The target is the pyridoxamine 5'-phosphate oxidase-related FMN-binding protein from Chloroflexota.

Target sequence: MRYEDQRALRTLIDHNHTAALGTVTADGAPFVSYVLYAVERRAGYDPTFLLLLSRLSAHTGHLLADPRLSLLITAVPTSVADPQALARVTIQGEAVPIAREAPEYPAAKACYLHQLPGQEHLFALPDFTLFRVQLYEARYIGGFGRAFTLDTAKLAAVLTMNIAGPA

Starting minibinder sequence: MIDFDRLSPPEREAVEEAQQFLEHPNPSLSPAEIREGLRGHLSFMLEVLEDASGKPASAASLEEIVDVFMRRAGRA

Structure prediction before any mutation:
Amino acid sequence: MRYEDQRALRTLIDHNHTAALGTVTADGAPFVSYVLYAVERRAGYDPTFLLLLSRLSAHTGHLLADPRLSLLITAVPTSVADPQALARVTIQGEAVPIAREAPEYPAAKACYLHQLPGQEHLFALPDFTLFRVQLYEARYIGGFGRAFTLDTAKLAAVLTMNIAGPA
Amino acid sequence: MIDFDRLSPPEREAVEEAQQFLEHPNPSLSPAEIREGLRGHLSFMLEVLEDASGKPASAASLEEIVDVFMRRAGRA
């Protein structure tokens, strides 16, 4: 993976904040829904995602029963671009709820709201749970036949790299 | 039966915001559990929106607002 591919993947993840979420139903079927996410970077840990989800929603019920998930993050489609070249990443992971009483909860909440400030009122709602997503593997399509498989270590390297370069 | 368009602006906003998060109800919850959770969610959202606008939010009863949500979700 060249620096330009790494920077493009980093930008796709850091600047999107929306994803298709794949979960497993009680009967073992695939289920897909729309979510917002934030990227959590903690000293001494690999990067994770944060999801803020209502327990009234089906995907939350799925994740509480089976924590396995996938996320699809895509660039914005255009009618003039080759649809097979659309920049996108599929990420495999597992969701763990962060208890409101946990020492790390205030920092995780602050991290989420820094990236998604319009969502502050949701934290006061009785049905919302903050989830941390451990990231295991990613498949990145950067366009023009550029395809990469990243394990946890490679994905973490992209998410923590210094991106001081051209805008 | 009250229509969505007969709700006040903050009531309509609360219903719309709830729909963004509750696209599909949790199948592990009973219909009564869904309605109770939705009452809590919408009641709190209306308080937030009322505080922000400085105007009273409620032109309808909470049960009427819940019923509007349930009809729009296809679960009336």

Every structure here is computed, and every binding outcome is inferred from those structures rather than measured.

## Candidate 1

Problem: What consequence does H41->D, in the binder's second helix, have for binding to the target?

Solution: Predicted binding becomes stronger. H41 hydrogen-bonds to target D127 and rests against it and F128, whereas D41 lies against target L125 with its negative charge near D127. That pairing looks unfavorable, but new contacts from binder F21 to target S54 and from binder F44 to target H121 may compensate. This candidate becomes the parent sequence.

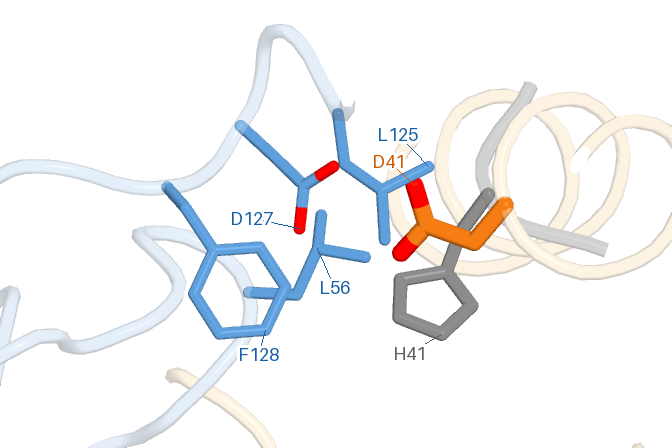
H41->D is shown with the old side chain in gray, the new one in orange, and target L56, L125, D127 and F128 in blue. These views use one predicted model apiece and draw its polar contacts as dashes; some don't hold up in repeat predictions, and the text doesn't count them.

## Candidate 2

Problem: Up, down, or flat: where does binding go after N26->I, in the loop between the binder's first two helices?

Solution: Far down, by prediction. N26 hydrogen-bonds to the backbone of target R55, pairs backbone to backbone with L56, and nestles against L56 and S57. The candidate cannot be placed reliably on the target, plausibly because isoleucine has no polar group to replace the asparagine amide.

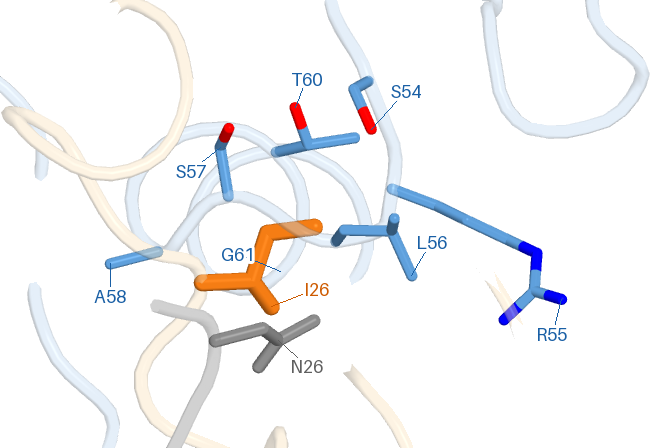
N26->I is overlaid on the parent's pose beside target R55, L56 and S57.

## Candidate 3

Problem: How does L22->F, in the binder's first helix, look for binding?

Solution: Poor; modelled binding deteriorates. L22 touches target L56, and F22 extends that contact to S54 and F128. However, binder F21 loses touch with target S54, which suggests that the new ring competes with its neighbor for space.

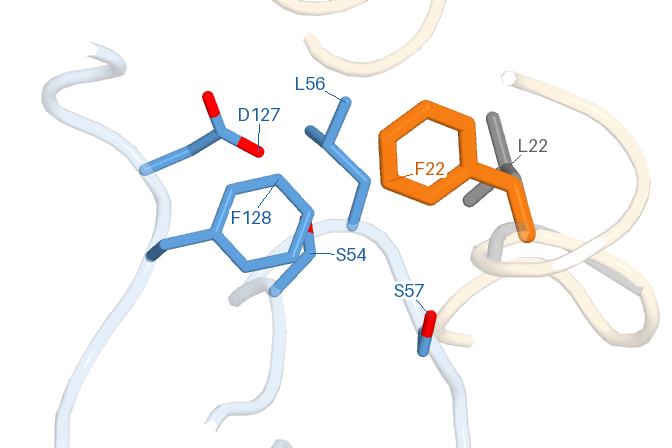
L22->F appears with target S54, L56 and F128.

## Candidate 4

Problem: What does D41->K, in the binder's second helix, do to binding?

Solution: Binding is predicted to become much weaker. D41 sits against target L125 and close to D127, so a positive lysine might seem a natural partner for that acid. Yet no dependable bound arrangement emerges, and the parent's contacts do not explain why.

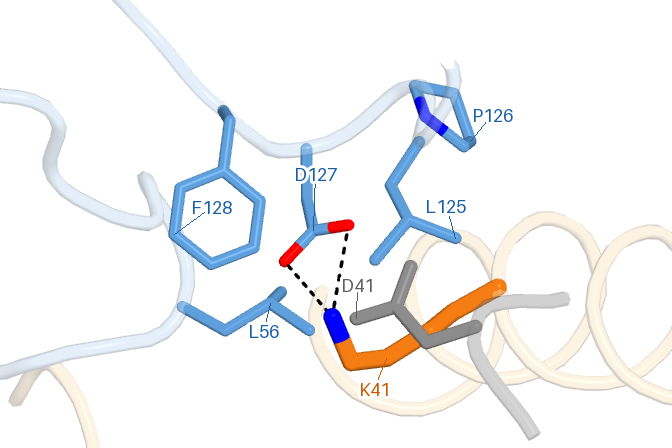
D41->K appears with target L125, D127 and F128.

## Candidate 5

Problem: Is binding up, down, or flat after the binder changes D41->H, F69->V and A76->Q together?

Solution: Up, in the prediction. H41 keeps the contact with target L125 and replaces the like-charge pairing at D127 with packing and a hydrogen bond. Binder positions 69, in the third helix, and 76, at the chain's end, have no steady target contact before or after. Elsewhere, binder I34 leaves target L56 and binder F44 leaves target H121.

Histidine cannot take the credit alone, especially as aspartate outranks it in the starting background. All three changes enter the parent sequence.

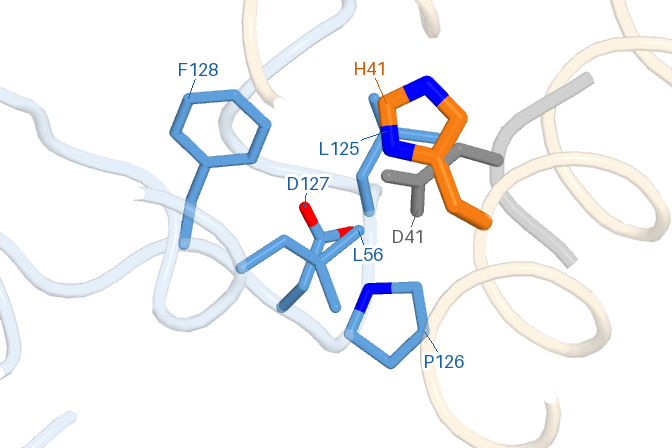
D41->H appears with target L125, P126 and D127.

## Candidate 6

Problem: How do the combined binder changes E17->D, H24->R and L38->R look for binding?

Solution: Very poor; expected binding falls sharply. In the parent sequence, first-helix E17 hydrogen-bonds to target H121, loop residue H24 leans on target F31 and pairs with the A58 backbone, and second-helix L38 grazes target L56. The candidate has no trustworthy placement. A shortened acid or either long, charged arginine could be responsible.

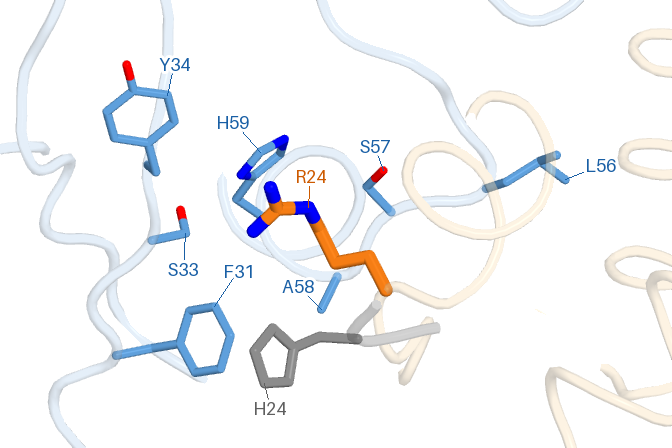
H24->R is overlaid on the parent's pose near target F31, S57 and A58.

## Candidate 7

Problem: What consequence does N26->D, in the binder's loop, have for binding?

Solution: Computed binding becomes weaker. D26 keeps the backbone bond to target L56, forms a salt bridge with R55 and touches A58. It gives up asparagine's hydrogen bond to the R55 backbone and its fit against L56 and S57. Aspartate has a similar shape but lacks the amide's hydrogen-bond donor, and the salt bridge apparently does not repay that loss.

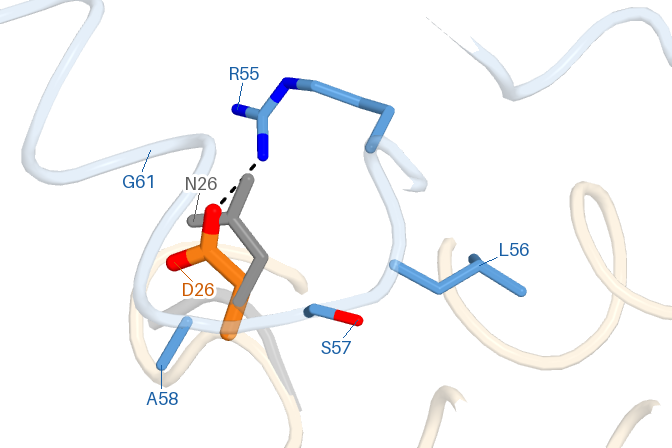
N26->D appears with target R55, L56 and A58.

## Candidate 8

Problem: Up, down, or flat: where is binding after F21->S, in the binder's first helix?

Solution: About flat, as modelled. Serine retains the backbone hydrogen bond to target S57 but loses the ring's contacts with S54, L122 and F128. The bond from binder E17 to target H121 also disappears. The contacts leave it unclear why this costs so little, and the parent sequence keeps F21.

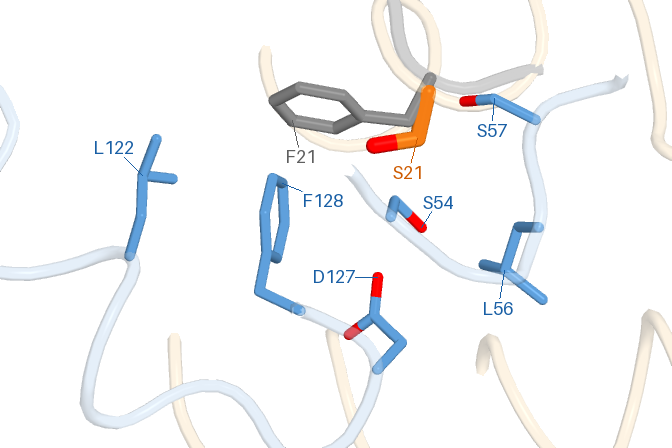
F21->S appears with target S54, S57, L122 and F128.

## Candidate 9

Problem: How does binding look when the binder takes L22->I, L29->E and H41->Y at once?

Solution: Very poor; predicted binding deteriorates greatly. Binder L22 and loop residue L29 originally flank target L56, while H41 hydrogen-bonds to target D127. The candidate's position on the target is uncertain. A charge beside nonpolar L56 could be costly, as could the altered shapes at 22 and 41, but their effects cannot be separated.

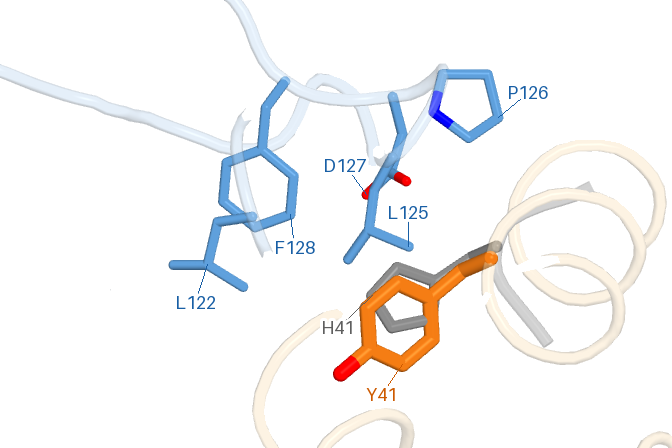
H41->Y is overlaid on the parent's pose near target L125, D127 and F128.

## Candidate 10

Problem: What effect does L22->A, in the binder's first helix, have on binding?

Solution: Binding is expected to weaken. Alanine loses leucine's contact with target L56. Binder F21 now touches L56 but gives up target L122 and its backbone bond to S57, and binder E17 loses its bond to target H121. Since both a smaller and a larger side chain fare worse, leucine seems well sized to cover L56 while keeping F21 in place.

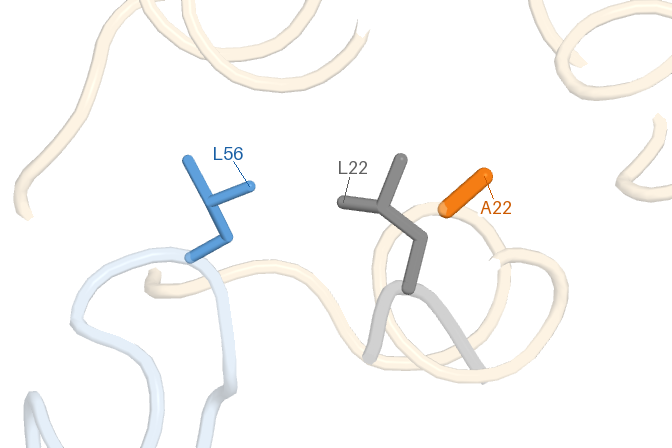
L22->A appears with target L56.

## Candidate 11

Problem: Does binding go up, go down, or stay flat with the binder changes L29->D, H41->A and F44->V?

Solution: It goes far down in the prediction. In the parent sequence, L29 meets target L56, H41 engages target L125 and D127, and second-helix F44 rests on target P126. No reliable complex is found for the candidate. Adding a charge near L56 while trimming the second helix may remove too much packing, though no single change can be blamed.

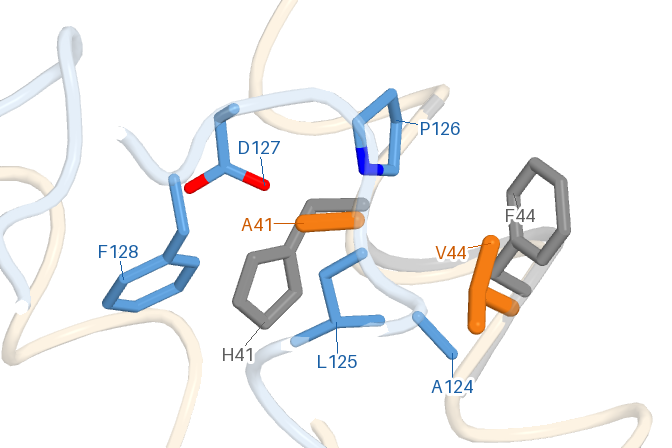
H41->A and F44->V are overlaid on the parent's pose near target L125, P126 and D127.

## Candidate 12

Problem: How does N26->Q, in the binder's loop, look for binding?

Solution: Very poor; computed binding drops steeply. Q26 still touches target L56 and pairs with its backbone, but the R55 backbone bond and the S57 contact vanish, as does the bond from binder E17 to target H121. Glutamine carries the same amide one carbon farther out, so reach probably matters here as well as chemistry.

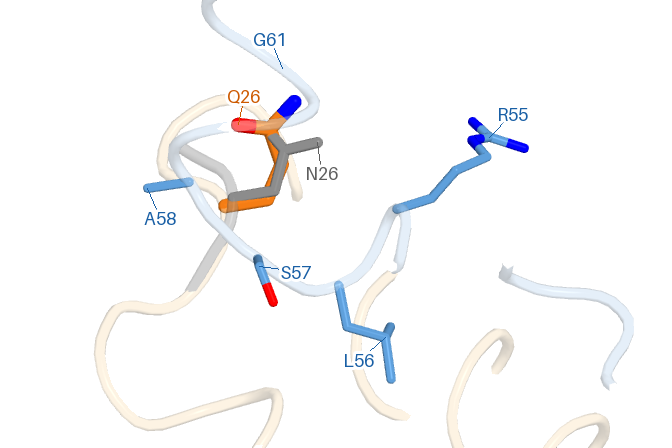
N26->Q appears with target R55, L56 and S57.

## Candidate 13

Problem: What consequence does F44->L, in the binder's second helix, have for binding?

Solution: Essentially none; predicted binding is about the same. F44 touches target P126, and L44 touches both L125 and P126. This nonpolar patch apparently does not require an aromatic ring. The change is not carried forward.

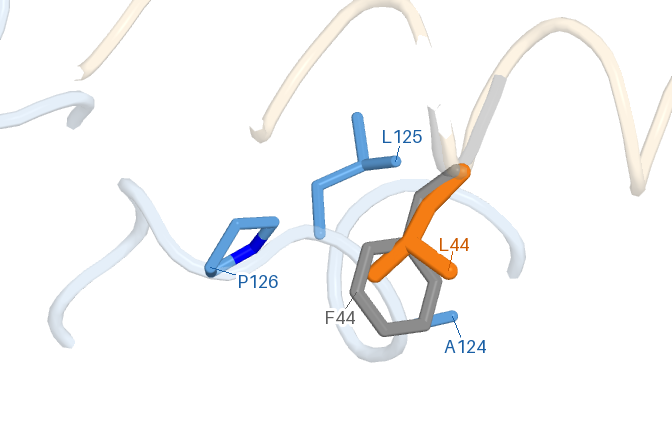
F44->L appears with target A124, L125 and P126.

## Candidate 14

Problem: Up, down, or flat: how is binding after G37->S, in the binder's second helix?

Solution: Roughly flat, by prediction. Glycine only brushes target L56, while serine settles against it. Binder F21 also gains contact with L56, but binder L29 shifts from L56 to target R55, so the gains and the loss may cancel. The parent sequence keeps G37.

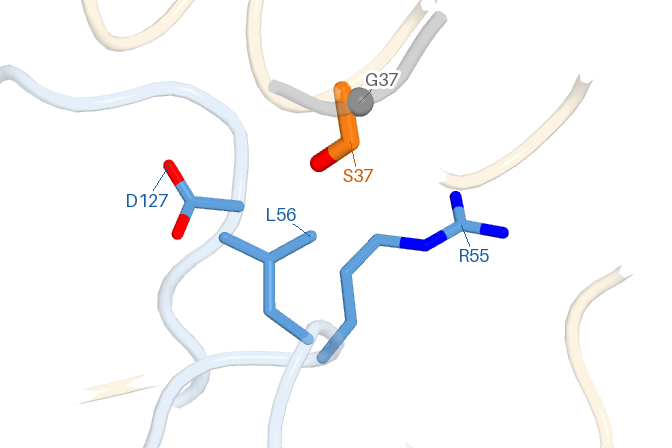
G37->S appears with target R55, L56 and D127.

## Candidate 15

Problem: How does F44->I, in the binder's second helix, look for binding?

Solution: Promising: modelled binding improves. Where phenylalanine rests on target P126, isoleucine lies against A124 and L125. Its compact shape, branched close to the backbone, may fit these nonpolar residues better than either the ring or leucine does. I44 joins the parent sequence.

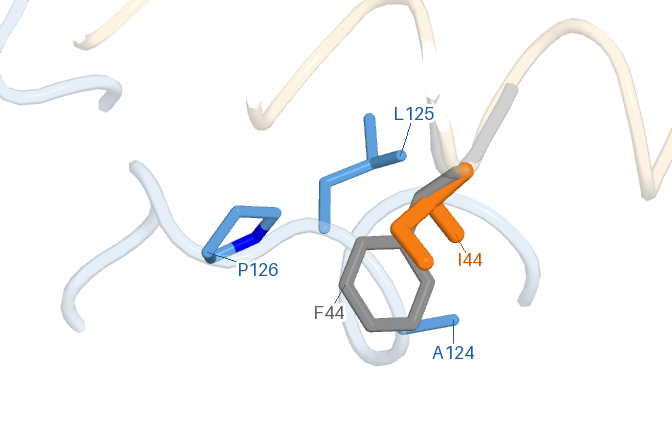
F44->I appears with target A124, L125 and P126.

## Candidate 16

Problem: What do the binder changes F21->T, L29->W and I44->Y together do to binding?

Solution: Predicted binding becomes far weaker. Beforehand, F21 contacts target S54, S57, L122 and F128, L29 covers target L56, and I44 meets target A124 and L125. Afterward, the binder has no convincing placement. The tolerance of serine at 21 hints that the bulky rings at 29 and 44 contribute, but none of these changes is tested alone.

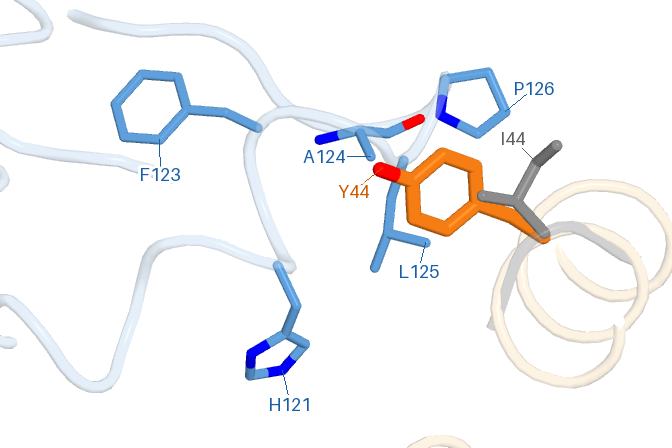
I44->Y is overlaid on the parent's pose near target H121, A124 and L125.

## Candidate 17

Problem: Is binding up, down, or flat after N26->Y, in the binder's loop?

Solution: Sharply down, as computed. N26 fits against target R55, L56 and S57, whereas the tyrosine candidate yields no dependable complex. A large ring presumably cannot reproduce the short amide's hydrogen bond to the R55 backbone, in keeping with the other replacements here.

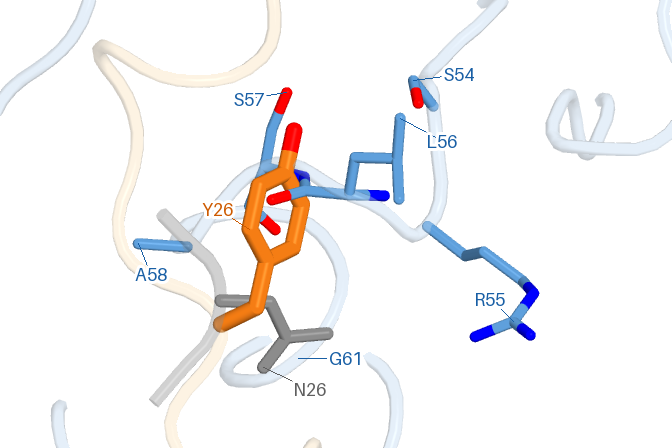
N26->Y is overlaid on the parent's pose beside target R55, L56 and S57.

## Candidate 18

Problem: How does I44->V, in the binder's second helix, look for binding?

Solution: Unremarkable, with predicted binding about unchanged. Valine keeps the contacts with target A124 and L125 and adds P126, while binder L38 loses touch with target L56. Valine branches where isoleucine does, which may be why it can stand in. The parent sequence retains I44.

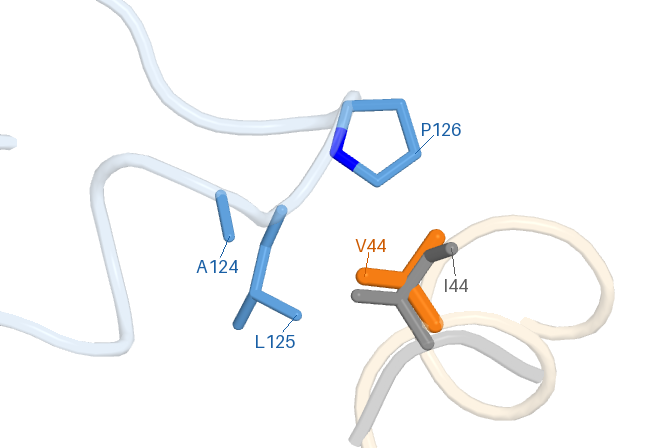
I44->V appears with target A124, L125 and P126.

## What the predictions favor

Candidate 15 is the best design overall, ranking far above the start with a confidently predicted interface. It carries F44->I, F69->V and A76->Q, with position 41 back at histidine.

Its sequence: MIDFDRLSPPEREAVEEAQQFLEHPNPSLSPAEIREGLRGHLSIMLEVLEDASGKPASAASLEEIVDVVMRRAGRQ

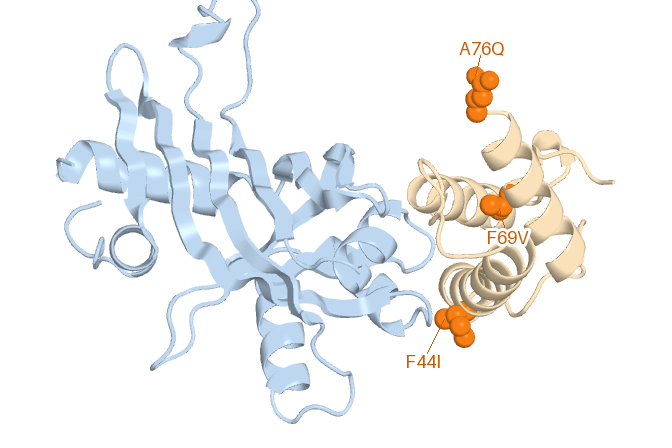
The whole final complex has the target in pale blue and the binder in pale orange, with the changed binder side chains I44, V69 and Q76 as orange spheres.

The predictions favor a binder loop that follows the target backbone from R55 to A58. Binder N26 is the clearest preference, since isoleucine, aspartate, glutamine and tyrosine all fare worse. Beside it, binder H24 bonds to the backbone of target A58 and leans on F31. Binder L22, L29 and L38 surround target L56, with leucine preferred at 22 over alanine or phenylalanine. Binder F21 reaches target L122 and F128, although serine does about as well.

Along the second helix, the predictions favor a compact, branched, nonpolar side chain at binder position 44, isoleucine or valine, against target A124 and L125. Binder H41 hydrogen-bonds to target D127, though aspartate also serves at 41, and binder E17 and M45 engage target H121.

They argue against replacing N26, resizing L22, or placing lysine at 41 merely to complement a nearby charge. Charged or bulky residues at binder position 29 also look risky, but that evidence comes only from combined changes.